# Tuning a minibinder against a GatB/YqeY domain-containing protein

The target is a GatB/YqeY domain-containing protein.

Target sequence: MSIVTQMKADRILARTTDKGAFALLTNIIGEFDLARTQKANLNKSEDDIMINIVKIGIAHAKEELDSLKKVNASISKCERAMRDITTLEKYLPEMLSEDDLRAIAEEFALTGKKMPDMMKHLKAEYPNQYDGKLASTIAKEILN

Starting minibinder: SAEERLKKIKKYFERAIYFLKKYLQAVEEGDEELIEARLIGLKQVFLDMLKDGLMDKETVDKIFKNFNPEKAREYLEFMENFLDYYFGQ

This is the structural model for those sequences.
């Protein structure tokens, strides 16, 4: 079953069992429907399009959680943001951890390779399996 | 390159649009905690653009000096139109 089909089924179930997840998945599916009409996405599979949208959604939810912490927002609002992150992570393939990314960067440093080499490697060998912002931050730190 | 600059702008605008929409929702609901949190998130996007040389300090200061929901709607429309023009069709 494709990730898109699974998410649509999960949204239907969430309507009666988890209103927060229903709202979240409704928004994500809406963004997917819009993204499918864009020229940049014409050569991509539906799952590749959806995985990218999910990764962006996770990044935004993490930024919102950080902002909520800065204003000492109620625990229920912080918990909603954390649940959104957990819900979306279910649709991603197995992700490279920060430690995995650091290990790759250190290996590239030992062989004299630079940040562009590492980013190209990640795109080729681990498509959709890493956080691009985290990876570039680690690459800049270690490979400079 | 101009292409690399546009790709950076796209990502920053997508982040800003997220927070602008959420800020306006919080205003409609009267939820002051969410209003403040989402404004902080939005400000961070513009500060990151400043650090990347995509915006100057005077412009950022002007945007937030008298920030309000009407200005948020104007910025949201501008950013959505910008993305549609350069990346839509």
């Amino acid at each position: 079953m494709s990730i898109v089909t699974q998410m649509k089924a999960d949204r239907i179930l969430a309507r009666t069992t988890d209103k927060g997840a229903f709202a979240l998945l409704t928004n994500i599916i809406g963004e997917f429907d819009l993204a499918r009409t864009q020229k940049a996405n014409l050569n991509k599979s539906e799952d590749d399009i959806m995985i990218n949208i999910v990764k962006i959604g996770i990044a935004h939810a993490k930024e919102e959680l950080d902002s909520l912490k800065k204003v000492n927002a109620s625990i229920s609002k912080c918990e909603r943001a954390m649940r959104d992150i957990t819900t979306l992570e279910k649709y991603l393939p197995e992700m490279l951890s920060e430690d995995d990314l650091r290990a790759i960067a250190e290996e590239f440093a030992l062989t004299g390779k630079k940040m562009p080499d590492m980013m190209k490697h990640l795109k080729a060998e681990y498509p959709n399996q890493y956080d691009g912002k985290l990876a570039s931050t680690i690459a800049k730190e270690i490979l400079n | 390159s101009a292409e690399e600059r546009l790709k950076k702008i796209k990502k920053y605008f997508e982040r800003a649009i997220y927070f602008l929409k959420k800020y306006l929702q919080a205003v409609e609901e009267g939820d002051e905690e969410l209003i403040e949190a989402r404004l902080i998130g939005l400000k961070q996007v513009f500060l990151d653009m400043l650090k990347d040389g995509l915006m100057d300090k005077e412009t950022v200061d002007k945007i937030f000096k008298n920030f309000n929901p009407e200005k948020a709607r104007e910025y949201l429309e501008f950013m959505e139109n910008f993305l549609d023009y350069y990346f839509g069709q």

Every structure and change in binding described here is a computational prediction, not an experimental observation.

## 1. E14S and E33D

In the binder, E14 on helix 1 only grazes target H60. E33 on helix 2 rests against target A73, hydrogen-bonds to the backbone of S74 and forms a salt bridge with K77.

The pair scores far below the starting design, with no reliable binding pose. Aspartate keeps the charge but is one carbon shorter, so it may fail to span the target's loop and K77. A contribution from E14S cannot be excluded.

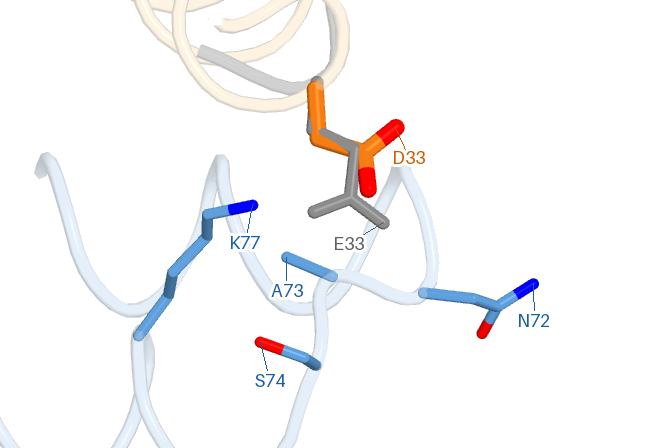
E33D near target N72, A73, S74 and K77, with the old side chain in gray, the new one in orange and the target's residues in blue. Only one of the repeated predictions is pictured each time, with dashes for its possible hydrogen bonds; the description keeps to bonds found in a majority of the models.

## 2. L34Q and R38E

Both substitutions are on binder helix 2, where L34 lies against target K77 and R38 forms a salt bridge with target E64.

The predicted effect is strongly negative, and the model cannot place the binder with confidence. R38E would put an acid opposite an acid, while glutamine probably suits the hydrocarbon stem of K77 less well than leucine.

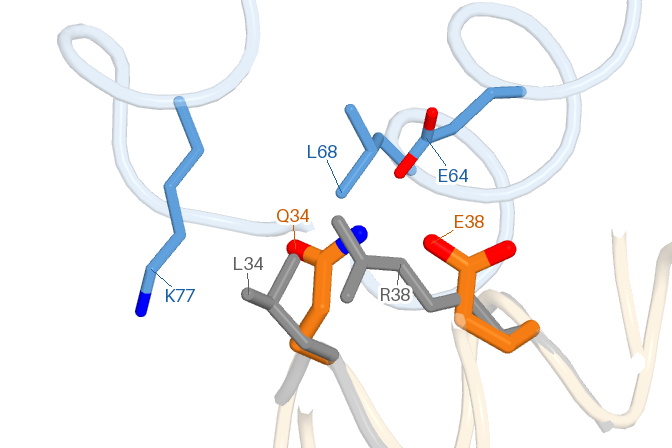
L34Q and R38E laid onto the earlier design's pose, with target E64, L68 and K77.

## 3. A37L and R38Y

Binder A37 nestles among target S67, L68 and V71. Its neighbor R38 pairs with target E64.

These substitutions are expected to hurt badly, and no dependable pose emerges. Tyrosine gives up the salt bridge, and leucine may be too bulky for a spot where a methyl group already reaches the target helix.

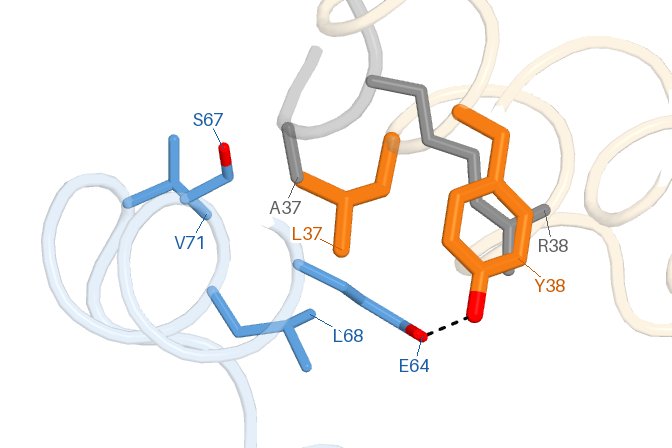
A37L and R38Y beside target E64, S67, L68 and V71.

## 4. R15L and E33D

R15, on binder helix 1, lies along target E63 and forms a salt bridge with it. Binder E33 engages target A73, S74 and K77.

This variant is far inferior to the starting design by the score, and its placement is uncertain. Leucine cannot pair with a carboxylate, and aspartate again shortens the reach of position 33. Either could account for the loss.

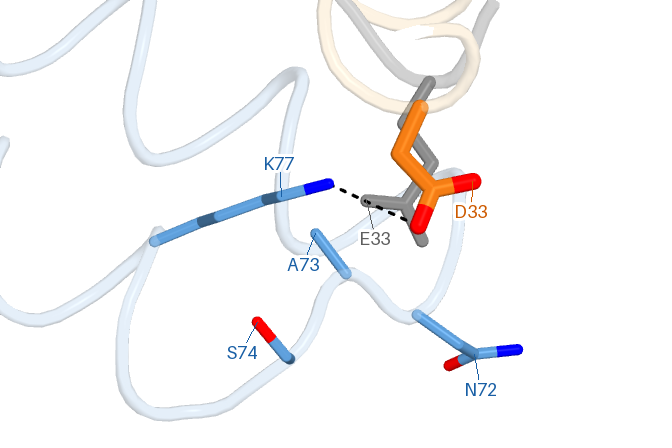
E33D with target N72, A73, S74 and K77.

## 5. E14Q and Y18F

On binder helix 1, E14 brushes target H60, while Y18 leans on H60 and hydrogen-bonds to target E64.

The change is computed to be favorable, and this variant becomes the working design. F18 loses the hydrogen bond but lies against both H60 and E64, and Q14 lightly touches target I56 and H60. The ring may matter more than the hydroxyl here. Removing a negative charge near the target's E63 and E64 could also help.

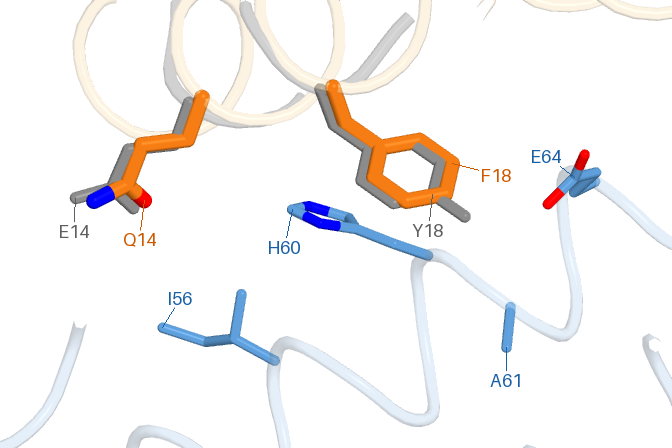
Y18F and E14Q facing target I56, H60, A61 and E64.

## 6. L34K and A37I

Binder L34 contacts target K77, and binder A37 sits close against target S67, L68 and V71.

The variant scores far below the working design and yields no trustworthy pose. Lysine at 34 would bring a positive charge up to K77, and the branched isoleucine probably crowds the space that alanine fills.

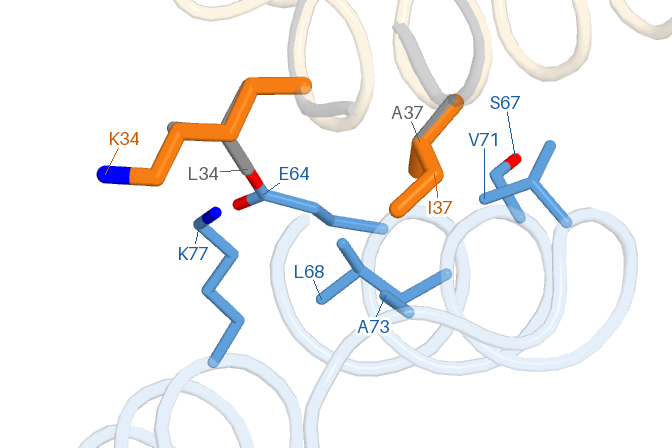
A37I and L34K laid onto the earlier design's pose, with target E64, S67, L68, V71, A73 and K77.

## 7. I40E and N81D

I40, on binder helix 2, touches target V71. N81, on binder helix 4, has no lasting contact with the target.

The predicted effect is positive, so both substitutions join the working design. E40 keeps the V71 contact and adds target K70, and binder Q44 now hydrogen-bonds to K70, although binder A37 loses touch with target S67. Glutamate plausibly fits because its stem can cover valine while its charge complements the lysine. D81 stays off the interface, but its share of the gain is unknown.

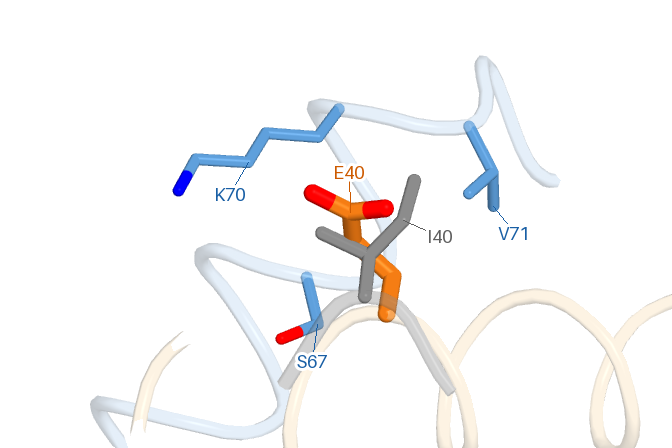
I40E alongside target S67, K70 and V71.

## 8. F18Y and L34S

Binder F18 rests on target H60 and E64, and binder L34 on target K77.

Together the substitutions are computed to be highly unfavorable. Y18 recovers its hydrogen bond to E64, binder K22 gains a salt bridge with that same residue, and binder E33 settles against K77. S34, however, hardly reaches K77. The added polar contacts apparently cannot make up for lost nonpolar contact at 34, at 18, or at both.

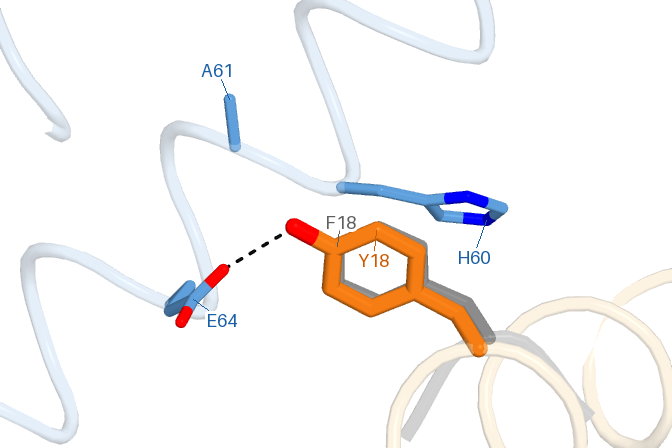
F18Y next to target H60, A61 and E64.

## 9. R15N and E36K

Binder R15 makes the salt bridge with target E63, and E36 on binder helix 2 lies against target V71.

By the score, this variant is much inferior to the working design. N15 hydrogen-bonds to target H60 and E63, K36 still touches V71, and binder E33 gains packing against target K77, but binder F18 slips off target E64. Neutral hydrogen bonds may be a poor replacement for the charged pair, and K36 adds positive charge near a lysine-rich part of the target.

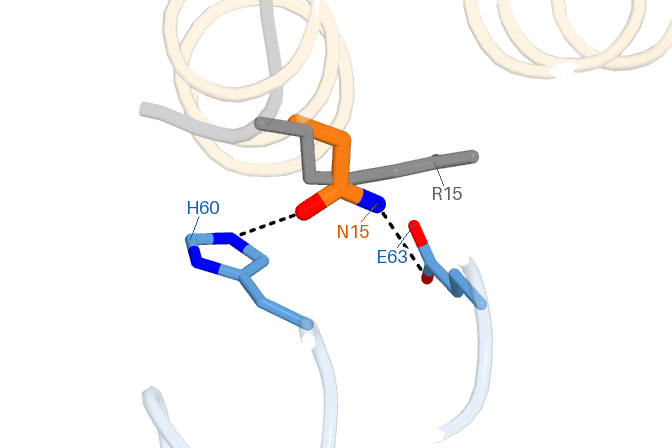
R15N opposite target H60 and E63.

## 10. Q14R and R38N

Binder Q14 only skims target H60, whereas binder R38 is salt-bridged to target E64.

The pair is expected to hurt a great deal. R14 makes just glancing contact with target N52, I56 and H60, N38 scarcely reaches E64, and binder E33 loses its packing against target S74. Asparagine is probably too short to engage E64, and the new arginine finds no acidic partner to compensate.

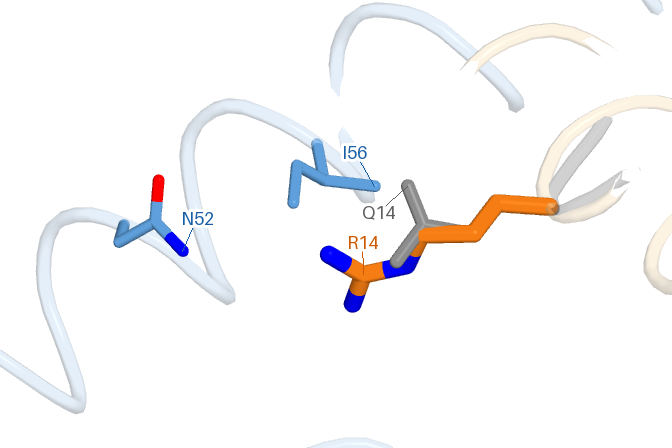
Q14R near target N52 and I56.

## 11. R15L and L34I

Binder R15 pairs with target E63, and binder L34 leans on target K77.

The predicted effect is severely negative, leaving no credible pose. Leucine again removes the charge that meets E63. L34I looks conservative, but branching closer to the backbone changes a side chain's reach and suits a helix less well, so it may contribute too.

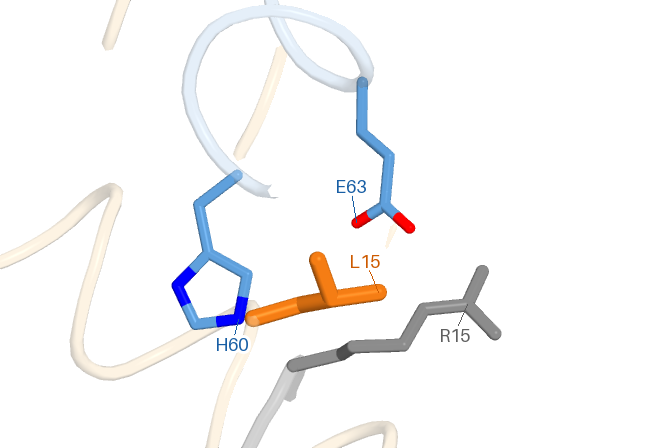
R15L with target H60 and E63.

## 12. K11V and L34Y

K11, on binder helix 1, makes no persistent target contact. Binder L34 touches target K77.

This variant scores above the working design and replaces it. Y34 reaches target L68 as well as K77, and binder E33 now also lies against K77. A broad aromatic ring can plausibly cover both the leucine and the lysine's stem. V11 remains out of contact, so the structure points toward L34Y, though the two are not tested separately.

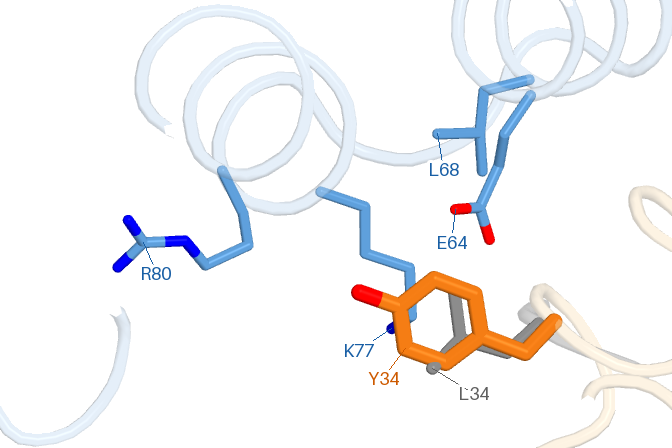
L34Y among target E64, L68, K77 and R80.

## 13. R15N and D31Y

Binder R15 forms a salt bridge with target E63. D31, in the binder loop before helix 2, forms one with target K77.

The combination is computed to be very unfavorable, and the binder's position becomes uncertain. Each substitution removes a charged partner, so the variant probably loses its hold on both ends of the site at once.

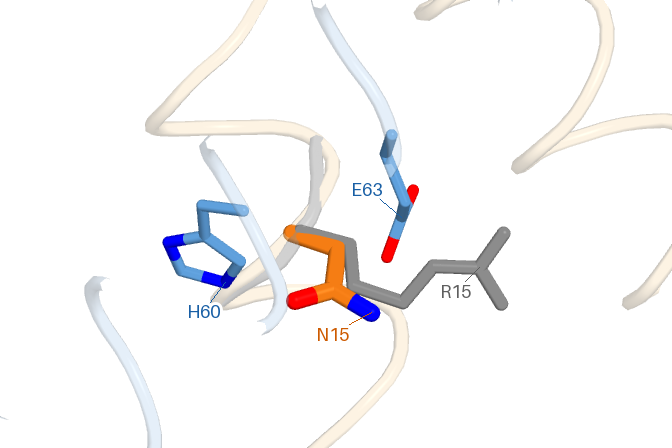
R15N laid onto the earlier design's pose, with target H60 and E63.

## 14. E33K and A37R

Binder E33 fits against target A73, S74 and K77, hydrogen-bonding to the side chain and backbone of S74 and pairing with the charge of K77. Binder A37 touches target L68.

The variant falls far below the working design in score, with no convincing pose. K33 would repel K77 and cannot accept the loop's hydrogen bonds, while arginine is probably much too large for position 37.

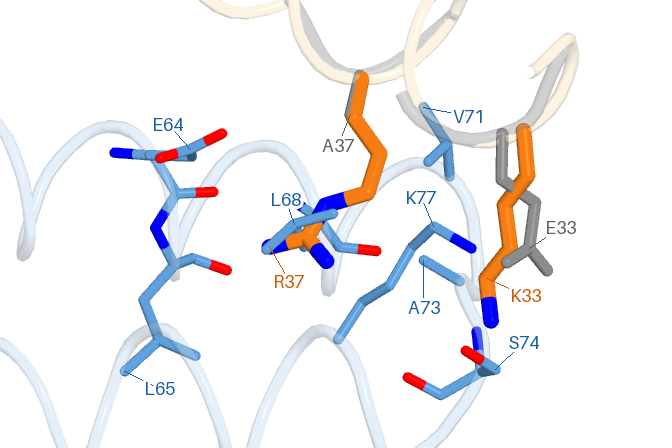
E33K and A37R laid onto the earlier design's pose, with target E64, L65, L68, V71, A73, S74 and K77.

## 15. D31E and E33K

Binder D31 and E33 both form salt bridges with target K77, and E33 also holds the target loop at A73 and S74.

These changes are expected to hurt heavily, and again no pose can be trusted. D31E keeps its charge, which makes the reversal at 33 the likelier cause, although a longer acid might also fit poorly at 31.

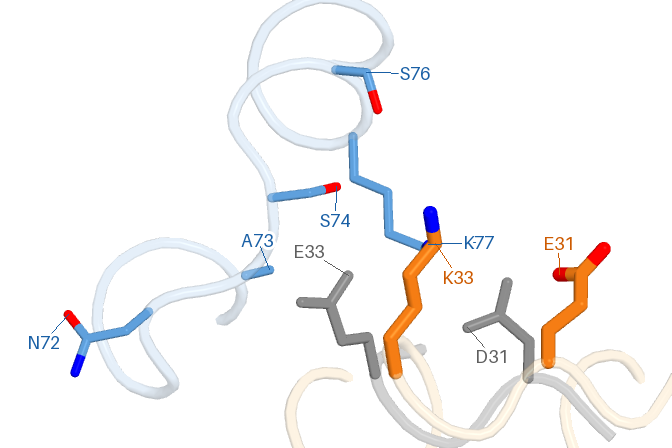
E33K and D31E laid onto the earlier design's pose, with target N72, A73, S74, S76 and K77.

## 16. R38Y and V45A

On binder helix 2, R38 is salt-bridged to target E64, and V45 just brushes target E63.

The predicted effect is roughly neutral, and the working design stays as it is. Y38 lies against E64 and hydrogen-bonds to it, while A45 has no stable contact. Binder K22 picks up a salt bridge with E64, and binder R15 adds contact with target H60. These interactions may offset the lost arginine. In hindsight, A37L looks the likelier problem in variant 3, though the surrounding sequence differs.

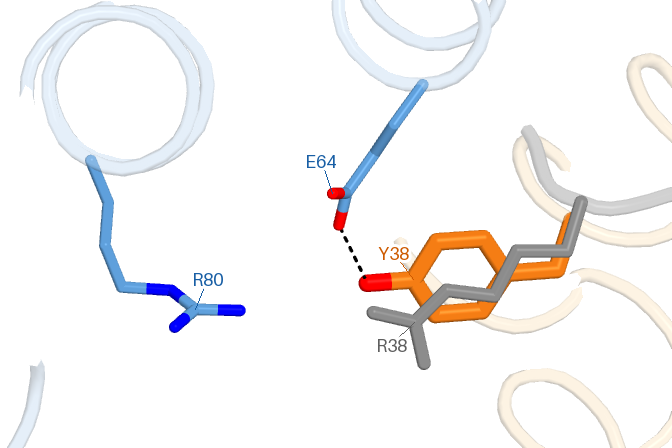
R38Y beside target E64 and R80.

## 17. Y34D and Q89N

Binder Y34 covers target L68 and K77. Q89, the binder's last residue, lightly touches target K39.

The variant is inferior by the score. D34 forms salt bridges with target K77 and R80, but gives up L68 and sits near the like charge of target E64. Binder E33 loses its K77 salt bridge and its packing on S74, and binder R38 ends up close to the positive R80. N89 contacts target Q38 and hydrogen-bonds to the backbone of target T37 and K39. Repulsion and lost packing seem to outweigh the new bonds.

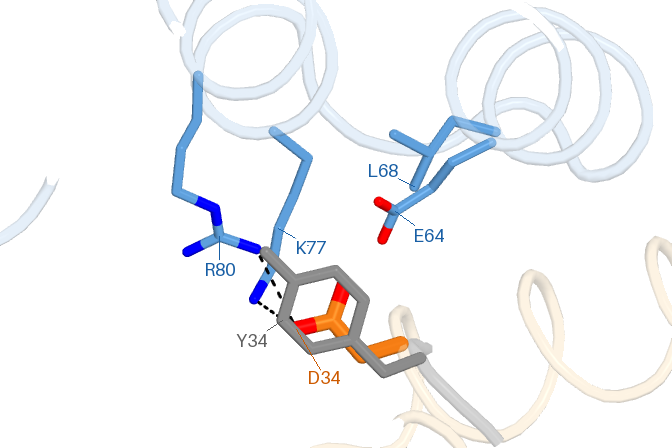
Y34D among target E64, L68, K77 and R80.

## What the predictions favor

The best design overall is variant 12, which carries K11V, E14Q, Y18F, L34Y, I40E and N81D. It scores far above the start, and its interface is modelled with confidence.

Final sequence: SAEERLKKIKVYFQRAIFFLKKYLQAVEEGDEEYIEARLEGLKQVFLDMLKDGLMDKETVDKIFKNFNPEKAREYLEFMEDFLDYYFGQ

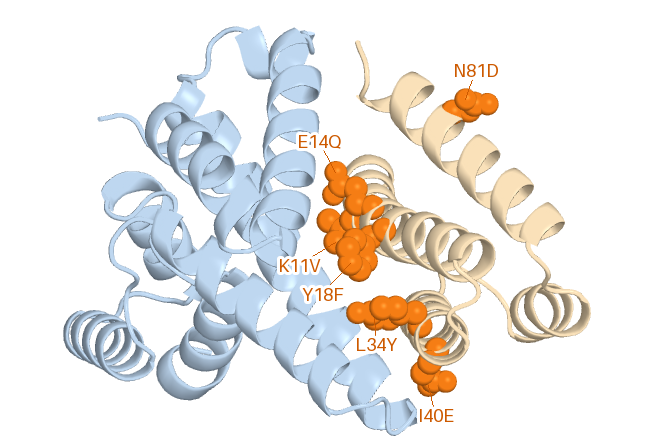
The whole final complex, with the target in pale blue, the binder in pale orange and the side chains that differ from the start as orange spheres.

The predictions favor a binder that matches the charges at each end of the site and fits closely in between. Because substitutions come in pairs, the preferences at individual positions remain inferences.

At the acidic end, target E63 and E64 favor arginine at binder position 15 and a long side chain able to bond with E64 at 38, either arginine or possibly tyrosine. Binder F18 and F19 supply aromatic packing across target H60, E63 and E64.

At the basic end, target K77 and the A73–S74 loop favor binder D31 and a full-length glutamate at 33. Position 34 does best with a tyrosine spanning target L68 and K77.

In between, binder A37 and G41 let the helices approach closely, with the G41 backbone hydrogen-bonding to target S67. Binder E36 and E40 cover target V71, while E40 and Q44 engage target K70.

The changes to avoid are bulk at binder position 37, loss of the charge at 15, a shortened or positive residue at 33, small or charged residues at 34, and a short or acidic one at 38. Extra hydrogen bonds and salt bridges do not reliably improve predicted binding when they come at the cost of packing.